The target is immunity protein 22 from Bacillota, or possibly one domain of it.

Target sequence: MREVEEKSYSYSNDEYLSVFVGVCKSQELLDQYLEQNYELLTEYDCIGSEFGVDFGINFYDEDFSVFIVNPNMSKDLDEVFVEAEVFDMDLLKKDYPDGLDRPYNTAIIIGRLKYEGEVKEIQNEFGYFKFLGVYPDEG

Starting binder sequence: PRRYRFRRILSEEVERLLEEAGREIAKIPRESNPALIEEVLAELGLRSESQRRAGIYYLLRAIPEARQ

Backbone model:
């Protein structure tokens, strides 16, 4: 049974987006991980996903979200985020001037979200996922 | 490789109306939330799955701040 966490937060904020990377076997699995369950509305006043439960994010706007599994693994931010057109990569590169700590194939960008949770990385049946930072939402 | 962009499903006016409605819903015992949310979605004509999901987001965004 899925239970609502005592410290679940929305983190909704129109001025920011939150960036994550990961290793995931397929786009189908990533889509399942990020899919929000709108049927939970009746009992919990939330539309959480497995991703949201893991990171303590009560809900987010799927229309302002991008989640991509690339065919290849890479430590290069330009390669991991090659299909993402929603924010200024120069800001991300300032925080990660030597690239990523290991190869990733998965990019997750949640718009209108200022993540302030304590969970920075997760390993589960969907894969491995890591929070990179919060950046201006220009998109 | 796929190309992804943020997209807006609802007009800014509809988003504002949803947030106003959400603040009103937050004043009512939460047991009524599902029925009230459905009523607002219907009143605003948000019928497609995409419109409904977007509408629910804006309603909930206004409600969590009042859940204390």
């Amino acid at each position: 049974m899925r239970e609502v966490e005592e410290k679940s937060y929305s983190y909704s904020n129109d001025e920011y987006l939150s960036v994550f990377v990961g290793v995931c076997k397929s786009q189908e699995l990533l889509d399942q991980y990020l899919e929000q369950n709108y049927e939970l509305l009746t009992e919990y006043d939330c539309i959480g996903s497995e991703f949201g439960v893991d990171f303590g994010i009560n809900f987010y706007d799927e229309d302002f979200s991008v989640f991509i599994v690339n065919p290849n693994m890479s430590k290069d931010l330009d390669e991991v985020f090659v299909e993402a057109e929603v924010f200024d990569m120069d800001l991300l590169k300032k925080d990660y001037p030597d690239g990523l700590d290991r190869p990733y194939n998965t990019a997750i960008i949640i718009g209108r979200l200022k993540y302030e949770g304590e969970v920075k990385e997760i390993q589960n049946e969907f894969g491995y996922f890591k929070f990179l930072g919060v950046y201006p939402d220009e998109g | 490789p796929r190309r992804y962009r943020f997209r807006r499903i609802l007009s800014e006016e509809v988003e504002r109306l949803l947030e106003e409605a959400g603040r009103e819903i937050a004043k009512i015992p939460r047991e009524s939330n599902p029925a009230l949310i459905e009523e607002v979605l219907a009143e605003l004509g948000l019928r497609s799955e995409s419109q409904r999901r977007a509408g629910i987001y804006y309603l909930l965004r206004a409600i969590p701040e009042a859940r204390q």

All structures and binding effects described here come from computation rather than measurement.

## Mutant 1: Y4F and I56L

In the starting binder, the first parent, loop residue Y4 grazes the target's V66, F67 and V86, while I56 in helix 3 rests against the target's Y38. The predicted verdict on Y4F with I56L is an impaired binder. No reliable pose emerges, so the lost hydroxyl cannot be weighed against the altered branching.

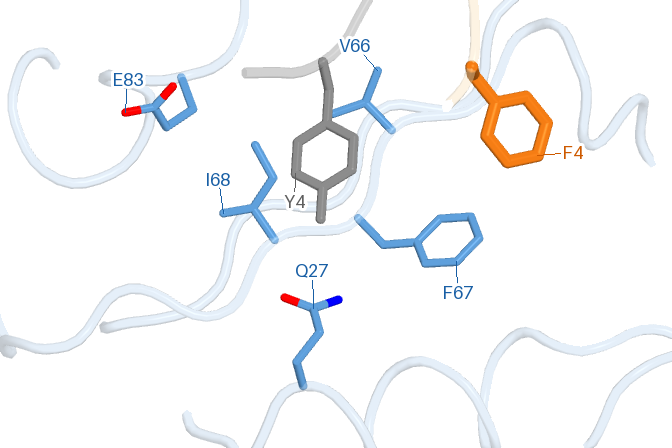
Y4F overlaid on the parent's pose near the target's V66, F67 and E83, with the old side chain gray, the new one orange and target residues blue. Each close-up shows one of several predicted models, with close polar atoms joined by dashes; the text follows the consensus of the predictions, so the two can differ.

## Mutant 2: I56F and R67I

The binder's I56 lies against the target's Y38, and R67, further along helix 3, against the target's D45. Introduced together, I56F and R67I are a predicted setback for binding. The pose is again uncertain. Both mutants so far replace I56, hinting that isoleucine fits there, but neither tests it alone.

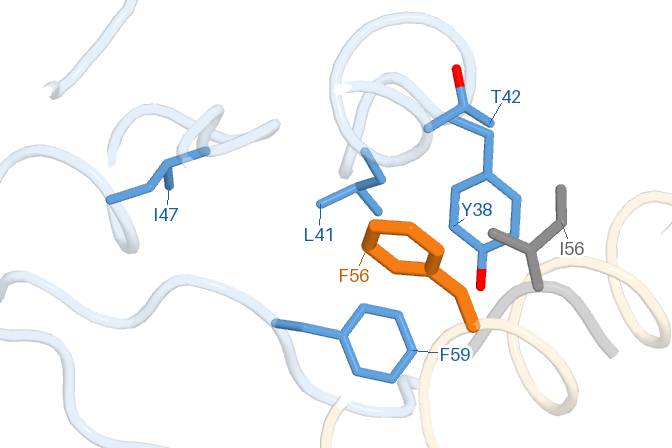
I56F with the target's Y38, L41, T42 and F59.

## Mutant 3: P64Q and R67H

In helix 3, P64 contacts the target's F59 and R67 the target's D45. With P64Q and R67H, the computed binding outlook is strongly positive. Q64 meets the target's S10 and hydrogen-bonds to its N58, while H67 only brushes its Y44. The binder's R53 trades a salt bridge with the target's E35 for one with D63. Glutamine may both regularize the helix and supply a polar group that proline lacks, although the credit cannot be divided. Both changes enter the parent.

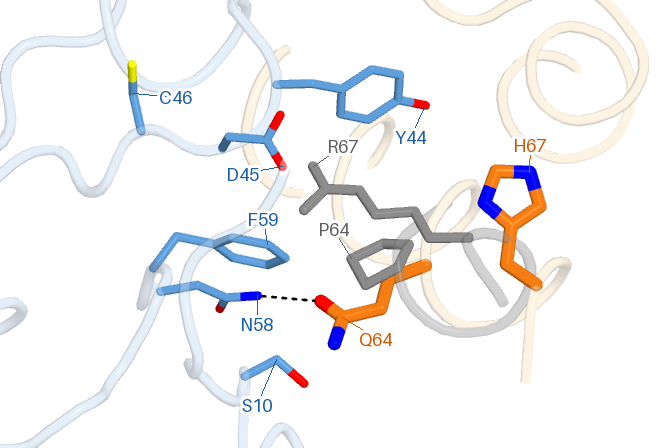
P64Q and R67H with the target's S10, Y44, D45, N58 and F59.

## Mutant 4: P1K and I9Q

The parent's P1 has no stable target contact, and I9, in the same loop, leans on the target's D63. The P1K/I9Q mutant behaves in the model as a compromised binder. K1 finds no partner and Q9 keeps the D63 contact, so the changed sites explain little. Farther away, the binder's Q64 loses its hydrogen bond to the target's N58.

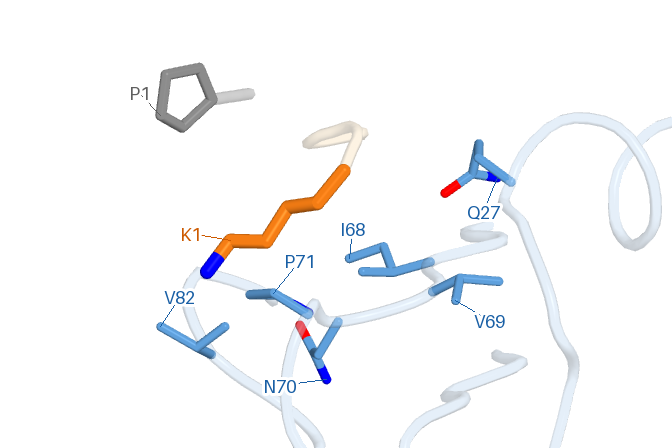
P1K, with the parent overlaid on the new pose, near the target's Q27, I68 and V69.

## Mutant 5: I9Y and R61K

The binder's I9 touches the target's D63, while R61 in helix 3 lies against the target's S12 and forms a salt bridge with its D14. There is reason to expect that I9Y with R61K makes binding much weaker. Y9 still meets D63, and K61 keeps the bridge but leaves S12, which now hydrogen-bonds to the binder's Y57. The binder also loses the contacts of F6 with the target's L17 and of Q64 with its N58. Lysine may not replace arginine's broad, flat tip, or the bulkier Y9 may disturb the loop.

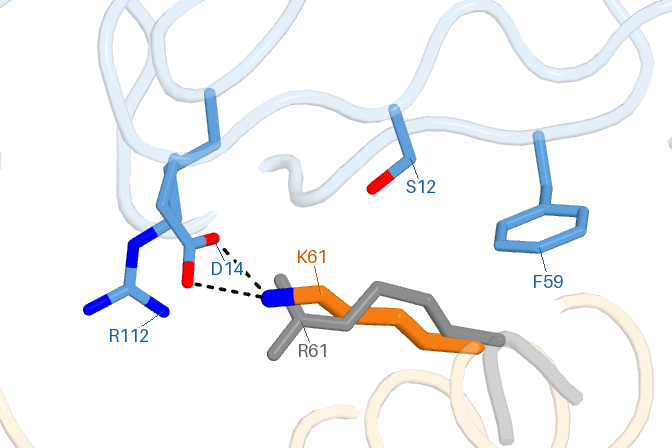
R61K with the target's S12, D14, F59 and R112.

## Mutant 6: Y4F and I9L

The parent's Y4 skims the target's E83, E85 and V86, and I9 rests on its D63. Predicted binding strength for Y4F with I9L is lower than for the parent. F4 settles against the target's V66, I68 and E83, but L9 nearly leaves D63, the binder's R53 loses its bridge to D63, and Q64 its bond to the target's N58. These losses may outweigh the new nonpolar contact.

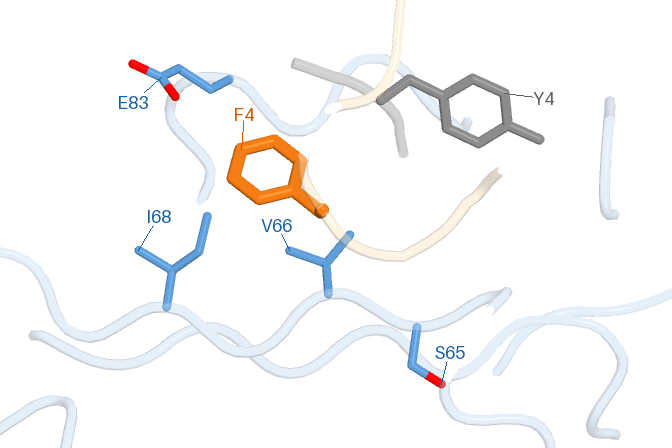
Y4F, with the parent overlaid on the new pose, beside the target's V66, I68 and E83.

## Mutant 7: Y58P

Y58, in the binder's helix 3, hydrogen-bonds to the target's R112. The computed verdict on Y58P is a severely impaired binder, for which no dependable pose is found. Proline lacks both the hydroxyl and the backbone NH, so it probably removes that bond and distorts a helix that carries many other contacts.

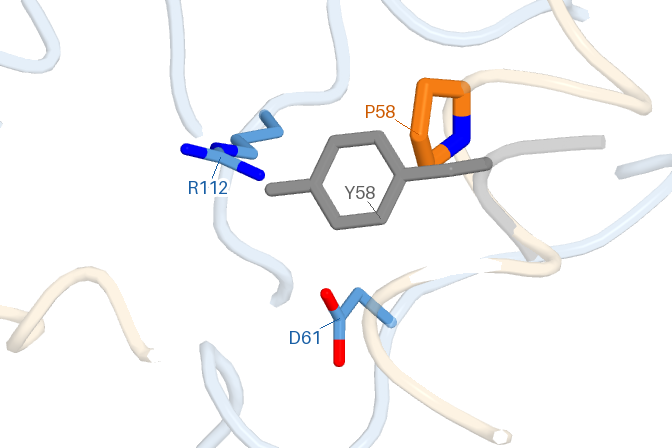
Y58P with the target's D61 and R112.

## Mutant 8: Y4T

The binder's Y4 makes only glancing contact with the target's E83, E85 and V86. Introduced alone, Y4T is a predicted improvement for binding. T4 fits against the target's I68 and E83 and forms a backbone-to-backbone hydrogen bond with its E85. The neighboring R3 gains a salt bridge and a hydrogen bond with the target's E62. Small, β-branched threonine favors an extended chain and plausibly lets the loop lie closer to the target. This apparently outweighs losing the contacts of the binder's R30, R53 and Q64 with the target's Y44, D63 and N58, respectively. Y4T is carried forward.

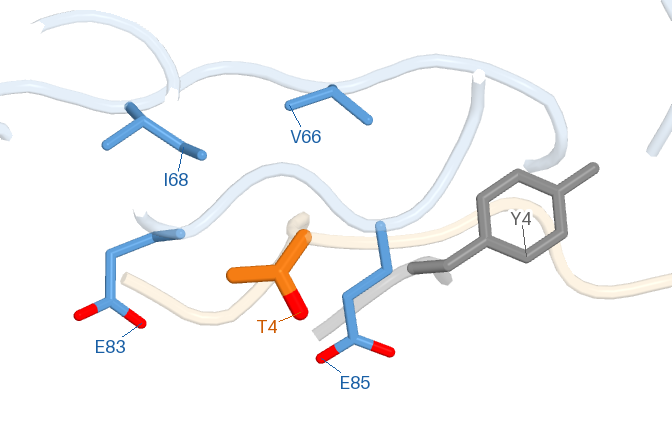
Y4T, with the parent overlaid on the new pose, among the target's V66, I68, E83 and E85.

## Mutant 9: P34R and A54S

P34 in helix 2 sits against the target's T42 and E43, and A54 in helix 3 just reaches the target's D63. For P34R with A54S, the modelled binding outlook is positive. R34 forms salt bridges with the target's E39 and E43 and hydrogen-bonds to the backbone of E39 and T42, while S54 hydrogen-bonds to D63. The binder's S32 also bonds to E43 and R53 regains the target's E35, although R30 loses its bridge to the target's D45. Both new side chains offer donors to acidic groups, so either may contribute. The parent takes both changes.

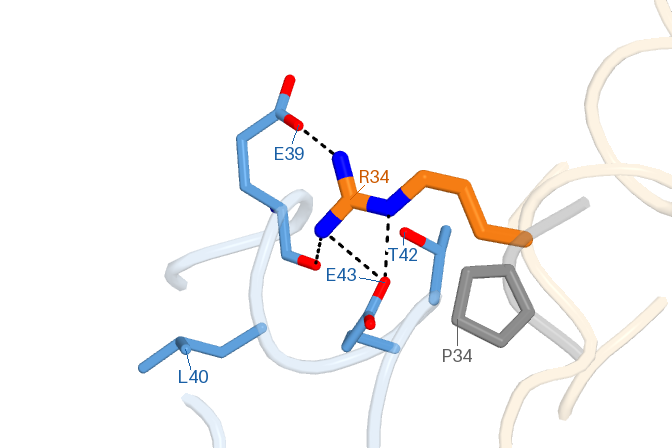
P34R with the target's E39, L40, T42 and E43.

## Mutant 10: R30P

The binder's loop residue R30 now has no lasting target contact. In the model, R30P behaves as a compromised binder. P30 is likewise unengaged, yet the distant Q64 loses its hold on the target's S10. Local contacts do not explain this; proline may constrain the loop, or the lost charge may reduce attraction to the acidic target.

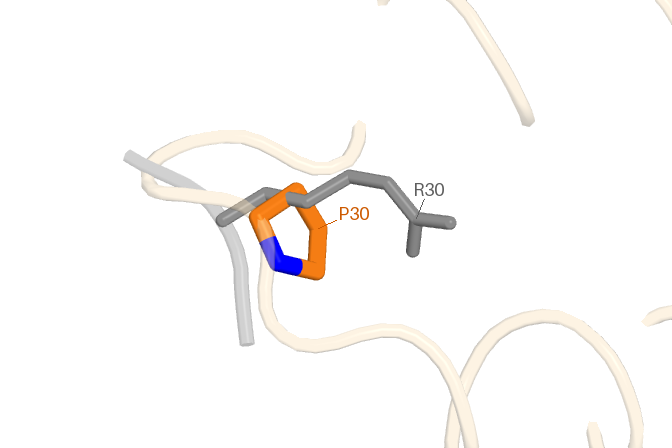
R30P, with no target residue close enough to draw.

## Mutant 11: E20A and R30P

Neither E20, in the binder's helix 1, nor R30 touches the target consistently. The expectation is that E20A with R30P makes binding weaker. Neither replacement engages the target, although the binder's R2 gains a hydrogen bond to the backbone of the target's V69. R30P, unfavorable alone, could account for the result.

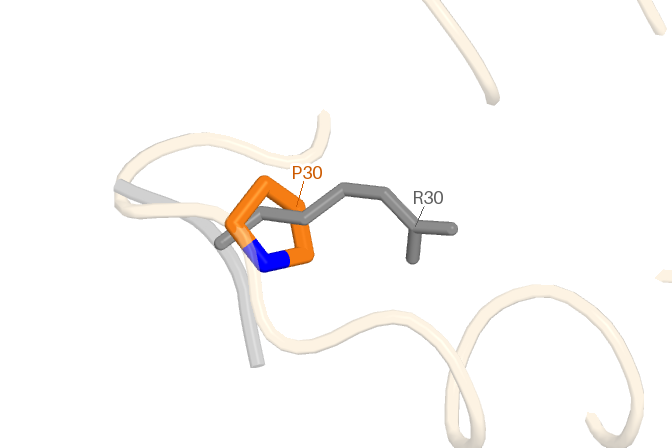
R30P, with no target residue within drawing range.

## Mutant 12: P1Q and R30P

The parent's P1 brushes the target's D31, while R30 has no regular partner. Computed binding strength for P1Q with R30P falls below the parent's. Q1 touches D31 just as lightly, and the binder's Q64 moves from the target's S10 to its Y11. The shared R30P is again the likely cause.

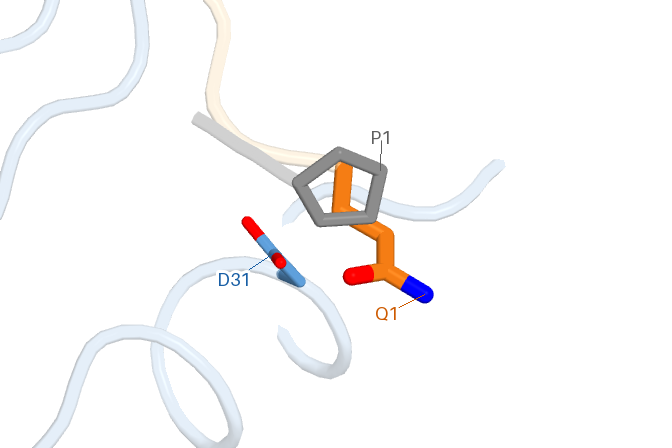
P1Q beside the target's D31.

## Mutant 13: R3V and Y57N

The binder's R3 forms a salt bridge and hydrogen bond with the target's E62 and pairs backbones with its F67. Y57, in helix 3, lies across the target's F59, Y60 and D61. The predicted verdict on R3V with Y57N is a greatly impaired binder. V3 keeps the backbone pairing but loses E62. N57 hydrogen-bonds to the target's Y38 but leaves F59 and Y60, and the binder's R61 parts from the target's S12 and D14. Losing a charge pair and losing aromatic packing could each be costly.

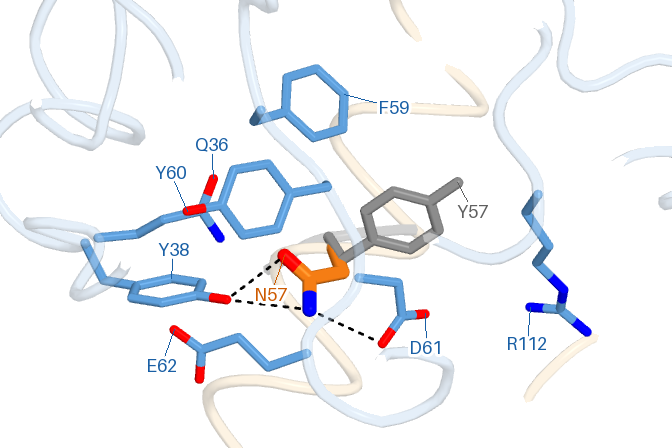
Y57N with the target's Y38, F59, Y60 and D61.

## Mutant 14: T4W and R8L

The binder's T4 contacts the target's I68, E83 and E85, while R8 rests on the target's F64 near its similarly charged R112. Introduced together, T4W and R8L are a major predicted setback. L8 keeps F64 without the like-charge pairing, but W4 only grazes the target's F64 and S65, and the binder's R3 loses the target's E62. Tryptophan seems too bulky for threonine's place, consistent with the earlier gain on replacing tyrosine, though R8L may contribute.

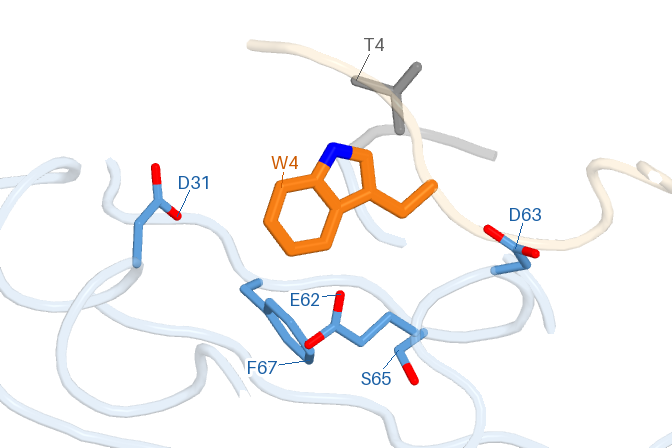
T4W, with the parent overlaid on the new pose, near the target's E62, S65 and F67.

## Mutant 15: R8P and I37A

The binder's R8 lies on the target's F64, and I37 in helix 2 on the target's T42. With R8P and I37A, the predicted binding outlook is strongly negative. P8 retains F64, but A37 merely skims the target's L41, and the binder's S32 and R34 lose contacts with the target's E43 and E39, respectively. Alanine may leave helix 2 poorly supported, while proline may strain the loop.

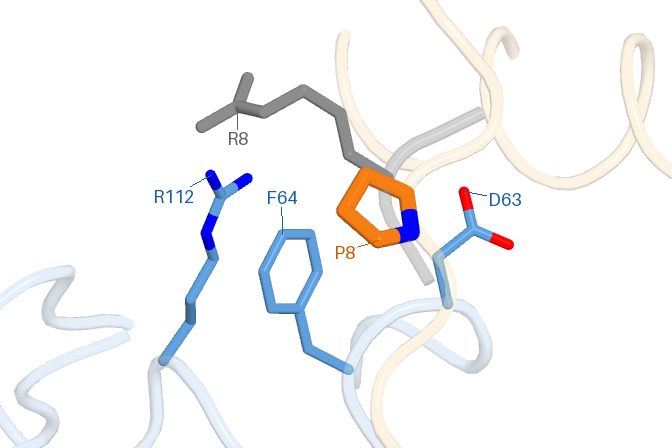
R8P with the target's D63, F64 and R112.

## Mutant 16: R34P and Y57N

The binder's R34 bridges the target's E39 and E43, and Y57 covers its F59, Y60 and D61. The R34P/Y57N mutant is modelled as a heavily compromised binder. P34 touches the target's L41 and T42 but forms no salt bridges, and the binder's S32 lets go of E43. N57 hydrogen-bonds to the target's Y38 and D61, again abandoning F59 and Y60. These bonds apparently cannot offset the combined loss of charge and ring.

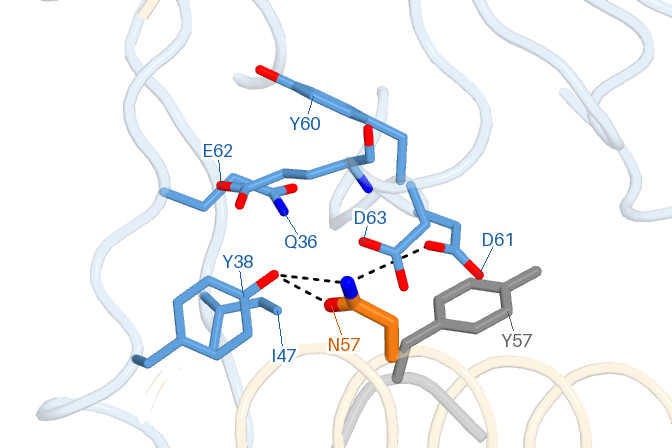
Y57N with the target's Y38, Y60 and D61.

## Mutant 17: R47T

R47 occupies a binder loop with no persistent target contact. R47T is expected to make binding neither stronger nor weaker. T47 also stays clear of the target, which probably explains the tolerance, and the parent is retained.

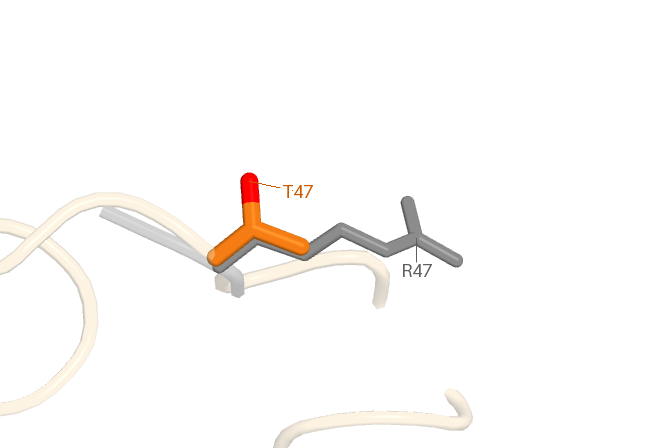
R47T, with no target residue near enough to show.

## What the target wants

The best design is mutant 9, which carries Y4T, P34R, A54S, P64Q and R67H. It has a confidently modelled interface and is predicted to bind far better than the starting binder.

Final binder sequence: PRRTRFRRILSEEVERLLEEAGREIAKIPRESNRALIEEVLAELGLRSESQRRSGIYYLLRAIQEAHQ

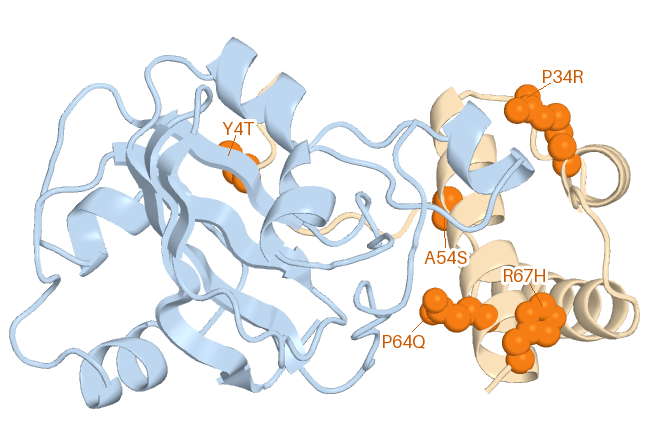
The final complex, with the target pale blue, the binder pale orange and side chains that differ from the start as orange spheres.

The predictions favor an N-terminal loop that lies close enough to pair backbones with the target's D63, F67 and E85. It is best served by a small threonine at position 4, arginine at 3 facing the target's E62, and isoleucine at 9. The binder's F6, never varied, occupies a largely hydrophobic patch including the target's L17, F64, V66 and V86.

Around helix 2, they favor arginine at 34 for the target's acidic E39 and E43, with I37 against its T42. Helix 3 uses I56 and Y57 to cover the target's Y38, F59 and Y60, and R53 and R61 to meet its carboxylates. The binder's S54, Y58 and Q64 add hydrogen bonds. Most of these preferences rest on paired changes and remain tentative.

The clearest things to avoid are proline at binder positions 30 and 58. Large rings at 4, asparagine at 57 and replacements at 8, 9 or 56 also look unfavorable, while position 47 tolerates threonine.